The target is a type II toxin-antitoxin system toxin of the RelE/ParE family, from Phyllobacteriaceae.

Target sequence: MKLVFLASTKPDLEWFRTYYEKIFPEGAGAARRQYVKAIDNIVFNPYIGRQVGMEGLRKFPVRKTPFAIVYEVFDDRVEIIRIWDQRADPELLELHEEAAVLE

Starting nanobody, numbered sequentially along the chain: QVQLQESGGGLVQAGGSLRLSCAASGRTYVPRAMGWFRQAPGKEREFVAAIDLDFGDTKYVDSVKGRFTISRDNSKNTVYLEMNSLKPEDTAVYYCGAVVHYVTYPVGPEDYDYWGQGTQVTVSS

Structure prediction before any mutation:
């Protein structure tokens, strides 16, 4: 099953990179490994994450980091929607139904 | 859908340098990796270099190591191929490719989802 990243992940990936380059560089190697492992787990079993919000959005943690992967499962693909710093304000996650019309 | 536009090809003397650019555009998916391939007349398309857009890891075919450098500008969705110490055997059409699905080591052409139209590099002796 193919796994693709939506444009909504761009600022999240920039923050993930910046966090481990500038704020917590000692954790960068471990965080990268846990990030890759989390993606591999979702590819192997797309239903591994817990359901959140509406209509089958799922969330799966990147272990030992403040980040989680928010994604959706379709018949032919998995779409990664956010790589979310769970310490951030939940309102900025933008999982409200109205956010779907931004693009 | 991702669209790729190469630029920077041309004619150069052996020992010279060129810089290729490939700009990716599209609204839906973020590329995970981008790479350069080349094809000389009568030959198969050959892997040259790739860069992972998440972590910046690079891979090169052995024949270009030390001479070519792939780099990225994520703010512009653009990758560059800096080609130095060019040789006549580097003469080829250079194609930019993009991977939008998760794959670990995209060195084969079958790993790439989108391709540019190619840019000619000609190295005279």

Every structure and change in binding described here is a computed prediction, not an experimental observation.

## Y29H and F55I

The binder's Tyr29, in CDR1, lies against the target's Val4 and Leu6, while its Phe55, in CDR2, rests on the target's Arg32 and Tyr35. Can histidine and isoleucine stand in for them?

The mutant ranks far lower than the starting design, which remains the template for further swaps. Its position on the target is uncertain, so its contacts cannot be read. Both swaps reduce aromatic surface, and either could be responsible.

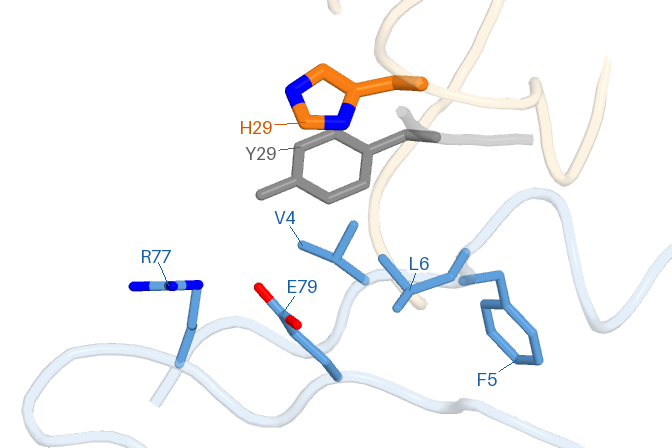
Y29H near the target's Val4 and Leu6, with the old side chain gray, the new one orange and target residues blue. Each close-up shows one of several predicted models, with close polar atoms joined by dashes; the text counts only contacts that most of the models share.

## V30K and D57E

In CDR1, Val30 touches the target's Ala7 and hydrogen-bonds, backbone to backbone, with its Phe5. In CDR2, Asp57 forms a salt bridge with the target's Arg32. What happens when both side chains grow longer?

Predicted binding is worse, and the template stays. No reliable complex emerges. Lysine may be unwelcome near the target's Lys10, or glutamate may keep the charge of the salt bridge while spoiling its geometry.

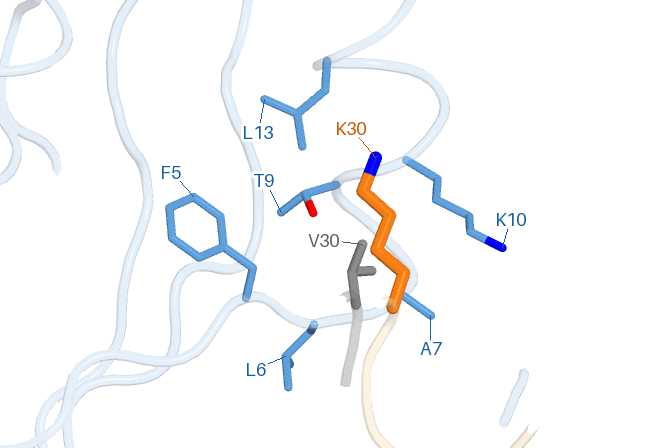
V30K laid onto the earlier design's pose, near the target's Phe5, Ala7 and Lys10.

## D54N and F55R

Asp54 in CDR2 only grazes the target's Leu13, Arg17 and Tyr35, and its neighbour Phe55 leans on the target's Arg32 and Tyr35. How does the loop fare with asparagine and arginine?

It ranks lower, and both swaps are dropped. The binding arrangement is unclear, but removing a negative charge and adding a positive one plausibly suits this arginine-bearing surface poorly.

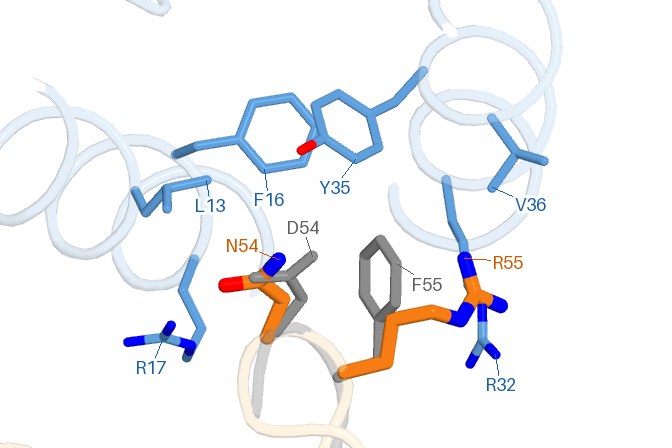
F55R and D54N laid onto the earlier design's pose, near the target's Arg17, Arg32 and Tyr35.

## R27G and D54R

Arg27 in CDR1 brushes the target's Ala7, and Asp54 makes its light contact with the target's Leu13, Arg17 and Tyr35. Are such marginal positions free to change?

This mutant is predicted to bind far worse and is set aside. With no dependable structure, we can only infer that Arg54 is repelled by the target's Arg17, or that glycine loosens CDR1.

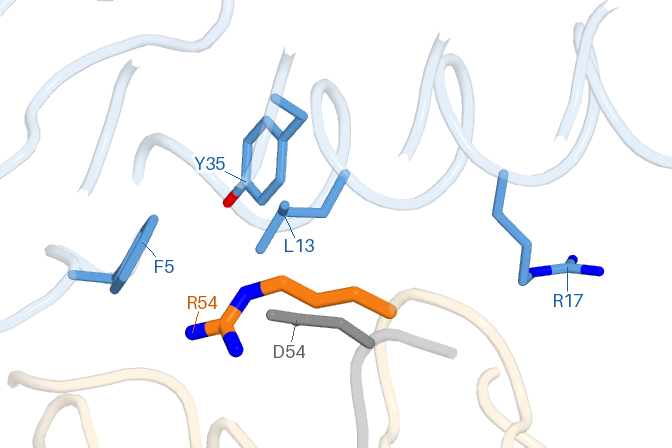
D54R with the target's Leu13, Arg17 and Tyr35.

## Y29E and D57K

Tyr29 covers the target's Val4 and Leu6, and Asp57 pairs with the target's Arg32. What if the first becomes an acid and the second a base?

The ranking falls a long way, leaving the template unchanged. The mutant cannot be placed with confidence. Both swaps look costly: one puts a charge on a nonpolar patch, and the other turns an attraction into a likely repulsion.

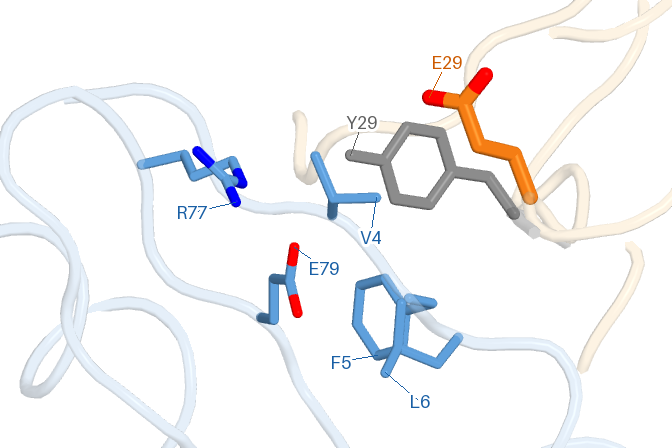
Y29E with the target's Val4, Leu6, Arg77 and Glu79.

## T28P and F55L

Thr28 in CDR1 shares a backbone hydrogen bond with the target's Ala7, while Phe55 meets the target's Arg32 and Tyr35. Will proline and leucine serve?

The pair ranks far lower and is discarded. Its docking is unresolved. Proline restricts the backbone and has no amide hydrogen to donate, and leucine lacks a flat face to lay against arginine or tyrosine, so either might explain the loss.

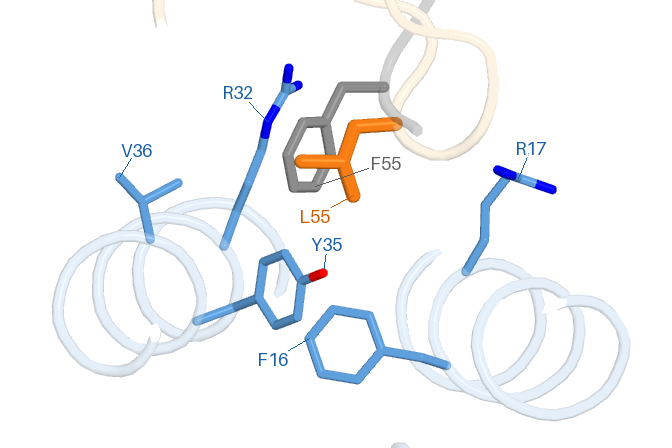
F55L with the target's Arg32 and Tyr35.

## R32K and D54F

The binder has its own Arg32, in CDR1, which lies against the target's Phe5. Asp54 still just reaches the target's Leu13, Arg17 and Tyr35. What do lysine and phenylalanine do here?

The mutant is predicted to bind better and becomes the template. Lys32 keeps no steady contact, but Phe54 settles against the target's Leu13, Phe16, Arg17 and Tyr35. Covering this largely hydrophobic, helical surface is a plausible source of the gain, although the two swaps are not tested separately.

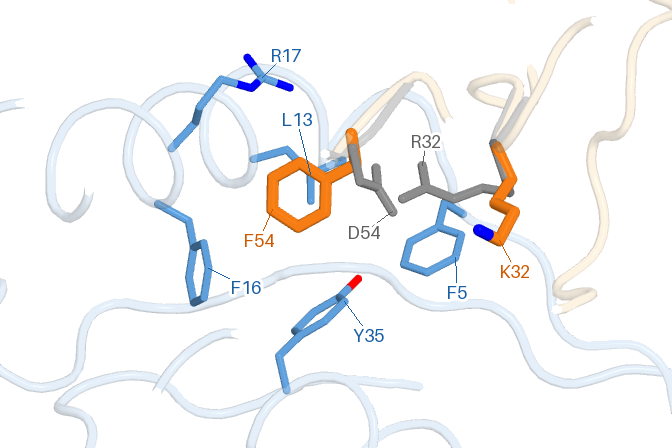
D54F and R32K with the target's Phe5, Leu13, Phe16, Arg17 and Tyr35.

## Y29K and V30S

Tyr29 sits on the target's Val4 and Leu6, and Val30 touches its Ala7 while bonding to the backbone of its Phe5. Can this stretch of CDR1 be more polar?

Predicted binding is far worse, so we keep the template, with Lys32 and Phe54. No trustworthy arrangement is found. Serine could still make the backbone bond, but both swaps give up nonpolar surface that probably helps hold the loop against the target's strand.

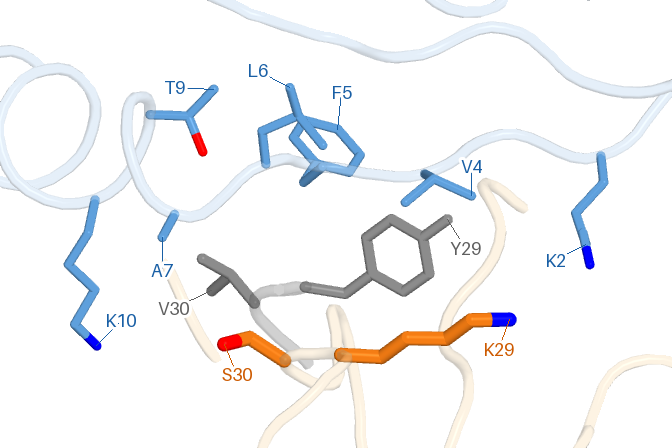
Y29K and V30S along the target's Val4, Phe5, Leu6 and Ala7.

## R27P and F55H

Arg27 has only a glancing contact with the target's Ala7, whereas Phe55 presses against the target's Arg32 and Tyr35. How do proline and a different aromatic ring compare?

They rank far lower, and neither is kept. The complex is too uncertain to interpret. Histidine is smaller and more polar than phenylalanine, which may matter, but proline could equally have distorted CDR1.

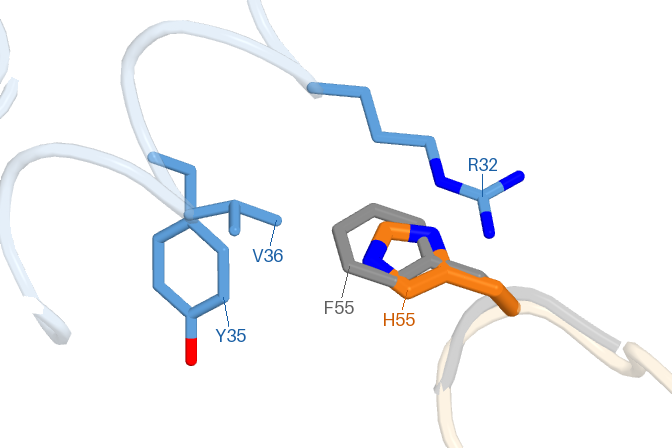
F55H with the target's Arg32, Tyr35 and Val36.

## H101Y

His101 in CDR3 rests against the target's Lys2. What does a tyrosine make of that spot?

This single swap ranks higher and joins the template. Tyr101 keeps the contact with the target's Lys2 and also reaches its Val4, while the binder's Thr104 gains a hydrogen bond to the target's Asp40. The larger ring probably helps by spanning side chains on the same face of the strand.

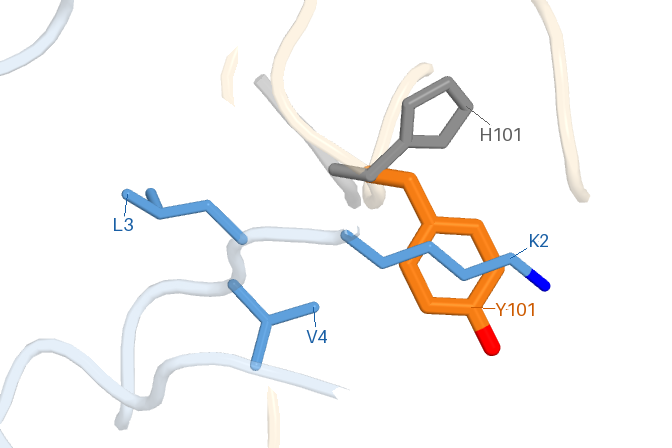
H101Y with the target's Lys2, Leu3 and Val4.

## Y29D and Y101G

Tyr29 contacts the target's Val4 and Leu6, and Tyr101 its Lys2 and Val4. What follows when aspartate and glycine replace them?

The mutant is predicted to bind far worse, and the template keeps both tyrosines. Although the binder's placement is uncertain, losing both rings would presumably uncover the strand around the target's Val4.

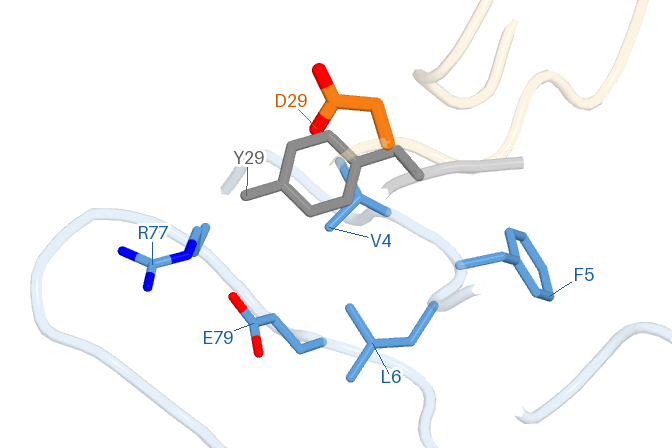
Y29D laid onto the earlier design's pose, near the target's Val4 and Leu6.

## K32L and Y105N

Neither the binder's Lys32 nor its Tyr105, in CDR3, has a lasting contact with the target. Does changing them matter?

The mutant ranks higher and takes over as the template. Leu32 lies against the target's Phe5, while Asn105 makes no steady contact. The binder's Val30 now touches Phe5 too, and Tyr29 hydrogen-bonds to the target's Arg77, though Thr104 loses its bond to Asp40. Better hydrophobic cover for Phe5 is a likely explanation, but an indirect contribution from Asn105 cannot be excluded.

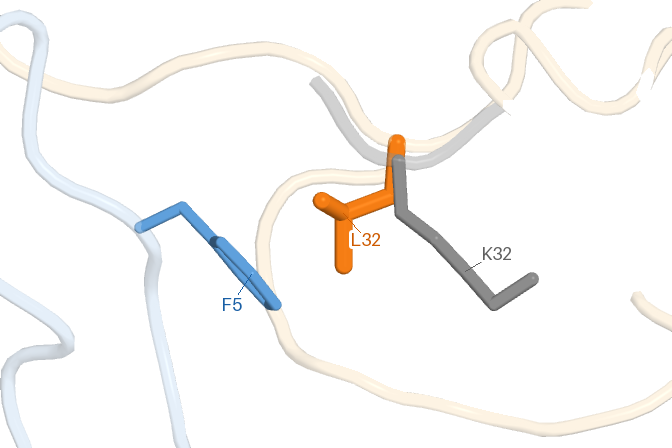
K32L with the target's Phe5.

## Y29F and F54I

In this template, Tyr29 touches the target's Val4 and Leu6 and hydrogen-bonds to its Arg77 and Glu79. Phe54 lies on the target's Leu13, Phe16 and Tyr35. What if the hydroxyl goes from one and the ring from the other?

Predicted binding is worse, and the template stands. Phe29 keeps the nonpolar contacts but cannot make the hydrogen bonds. Ile54 retains its predecessor's partners and adds the target's Phe5, which Val30 leaves for Ala7. CDR2 also gains contacts with the target's Phe16 and Arg17. The missing hydroxyl is therefore the clearer suspect, though isoleucine may also fit less well.

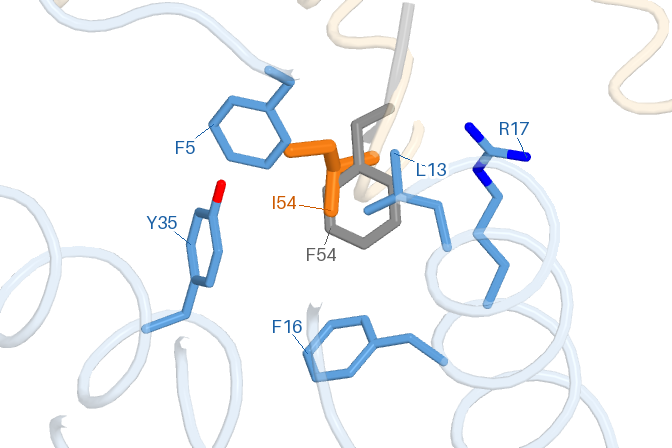
F54I with the target's Phe5, Leu13, Phe16 and Tyr35.

## D57Y

Asp57 holds its salt bridge to the target's Arg32. Can an aromatic ring take over the partnership?

The mutant ranks far lower and is not carried forward. Tyr57 does lie against the arginine, but the salt bridge is gone. With no other swap involved, this suggests that the charge pairing is worth much more than contact alone.

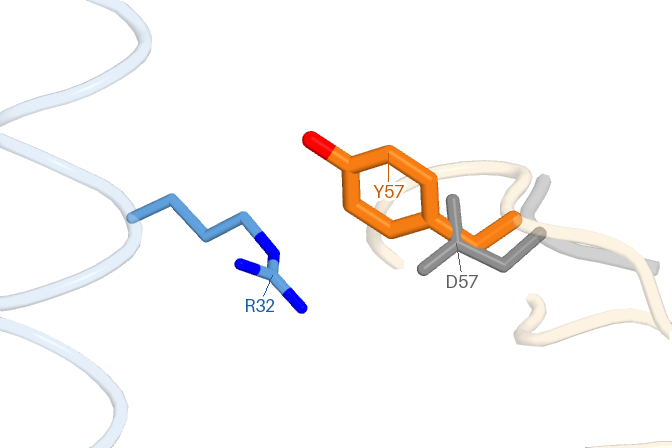
D57Y with the target's Arg32.

## D57A and Y102D

Asp57 pairs with the target's Arg32. Tyr102 in CDR3 bonds to the backbone of the target's Leu3, nestles against Leu3, Ile39 and Val43, and hydrogen-bonds to Asp40. How do alanine and aspartate fare in their places?

They are predicted to bind far worse, so the template is retained. No clear binding mode appears. Alanine cannot form the salt bridge, and Asp102 would bring a negative charge among hydrophobic residues and close to the target's Asp40.

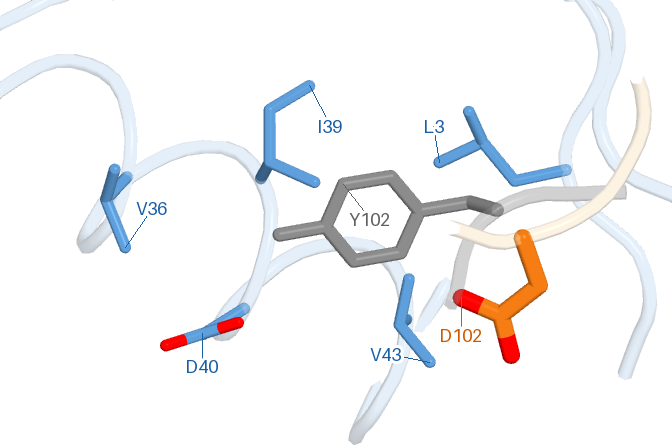
Y102D with the target's Leu3, Ile39, Asp40 and Val43.

## D57N

Asparagine has nearly the shape of Asp57, the partner of the target's Arg32, but no charge. Is shape enough?

This mutant also ranks far lower, and Asp57 stays. Asn57 hardly reaches the arginine, and new contacts from Val30 to the target's Ala7 and from Phe55 to its Phe16 do not compensate. So small a chemical change points strongly to the negative charge as what matters.

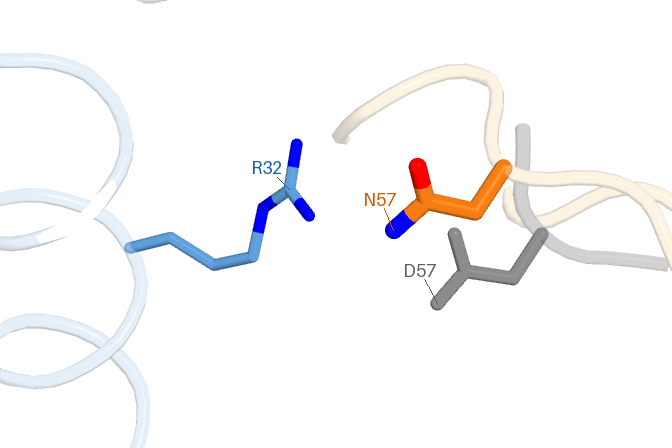
D57N with the target's Arg32.

## L32I and Y102S

Leu32 touches the target's Phe5, while Tyr102 engages its Leu3, Ile39, Asp40 and Val43. What comes of an isomer at one position and a small hydroxyl side chain at the other?

Predicted binding is far worse, and both swaps are left behind. Ile32 still meets Phe5, but Ser102 keeps only the backbone bond to the target's Leu3. Tyr29 also loses its bond to the target's Arg77, and Val30 shifts from Phe5 to Ala7. The space vacated by the tyrosine ring is the likelier cause, though isoleucine may contribute.

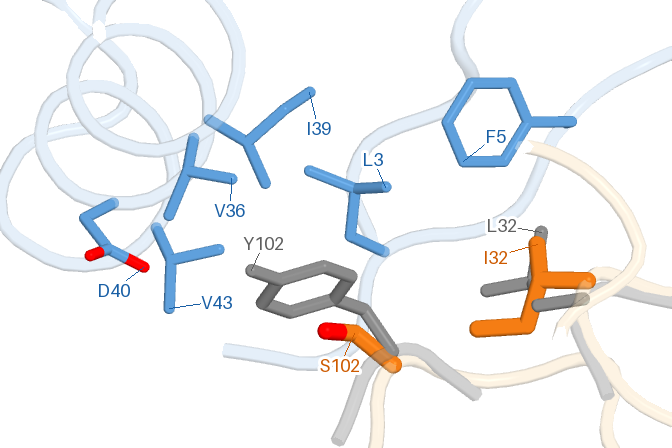
Y102S and L32I with the target's Leu3, Phe5, Ile39, Asp40 and Val43.

## F54Y and Y101S

Phe54 covers the target's Leu13, Phe16 and Tyr35, and Tyr101 its Lys2 and Val4. What happens if one gains a hydroxyl and the other loses its ring?

The mutant ranks far lower, and the template holds. Tyr54 keeps only the target's Leu13, and Ser101 merely skims the strand. Other contacts go too, including Tyr29 with the target's Arg77 and Tyr102 with its Val43. The added hydroxyl may fit the hydrophobic patch poorly, and serine is probably too small, but their effects cannot be separated.

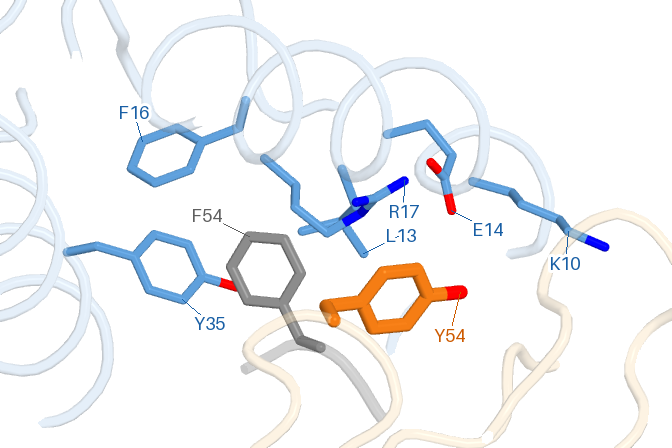
F54Y with the target's Leu13, Phe16 and Tyr35.

## What the target wants

The best design carries R32L, D54F, H101Y and Y105N. It ranks far higher than the starting nanobody, and its interface is predicted with confidence.

Its sequence: QVQLQESGGGLVQAGGSLRLSCAASGRTYVPLAMGWFRQAPGKEREFVAAIDLFFGDTKYVDSVKGRFTISRDNSKNTVYLEMNSLKPEDTAVYYCGAVVYYVTNPVGPEDYDYWGQGTQVTVSS

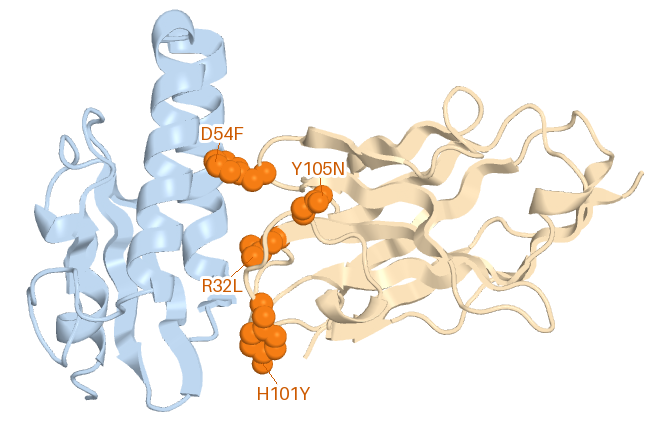
The final complex, with the target pale blue, the binder pale orange and side chains that differ from the start as orange spheres.

The predictions favor a binder that follows the target's first strand, with backbone hydrogen bonds from positions 28, 30 and 102 to the target's Ala7, Phe5 and Leu3. Tyrosines suit this region: Tyr29 covers Val4 and Leu6 while bonding to Arg77 and Glu79, Tyr101 spans Lys2 and Val4, and Tyr102 fits among Leu3, Ile39 and Val43 while bonding to Asp40. The binder's Val30 and Leu32 give the target's Phe5 nonpolar neighbours.

On the helices, the predictions favor phenylalanine at binder position 54, against the target's Leu13, Phe16 and Tyr35, and at 55, against its Arg32 and Tyr35. Position 57 needs a negative charge for the target's Arg32, with aspartate the best tried.

They disfavor neutralizing Asp57, replacing the interface rings with small or charged side chains, adding positive charge to CDR2, and putting proline at 27 or 28. Only the first rests on single swaps, so the others are less certain.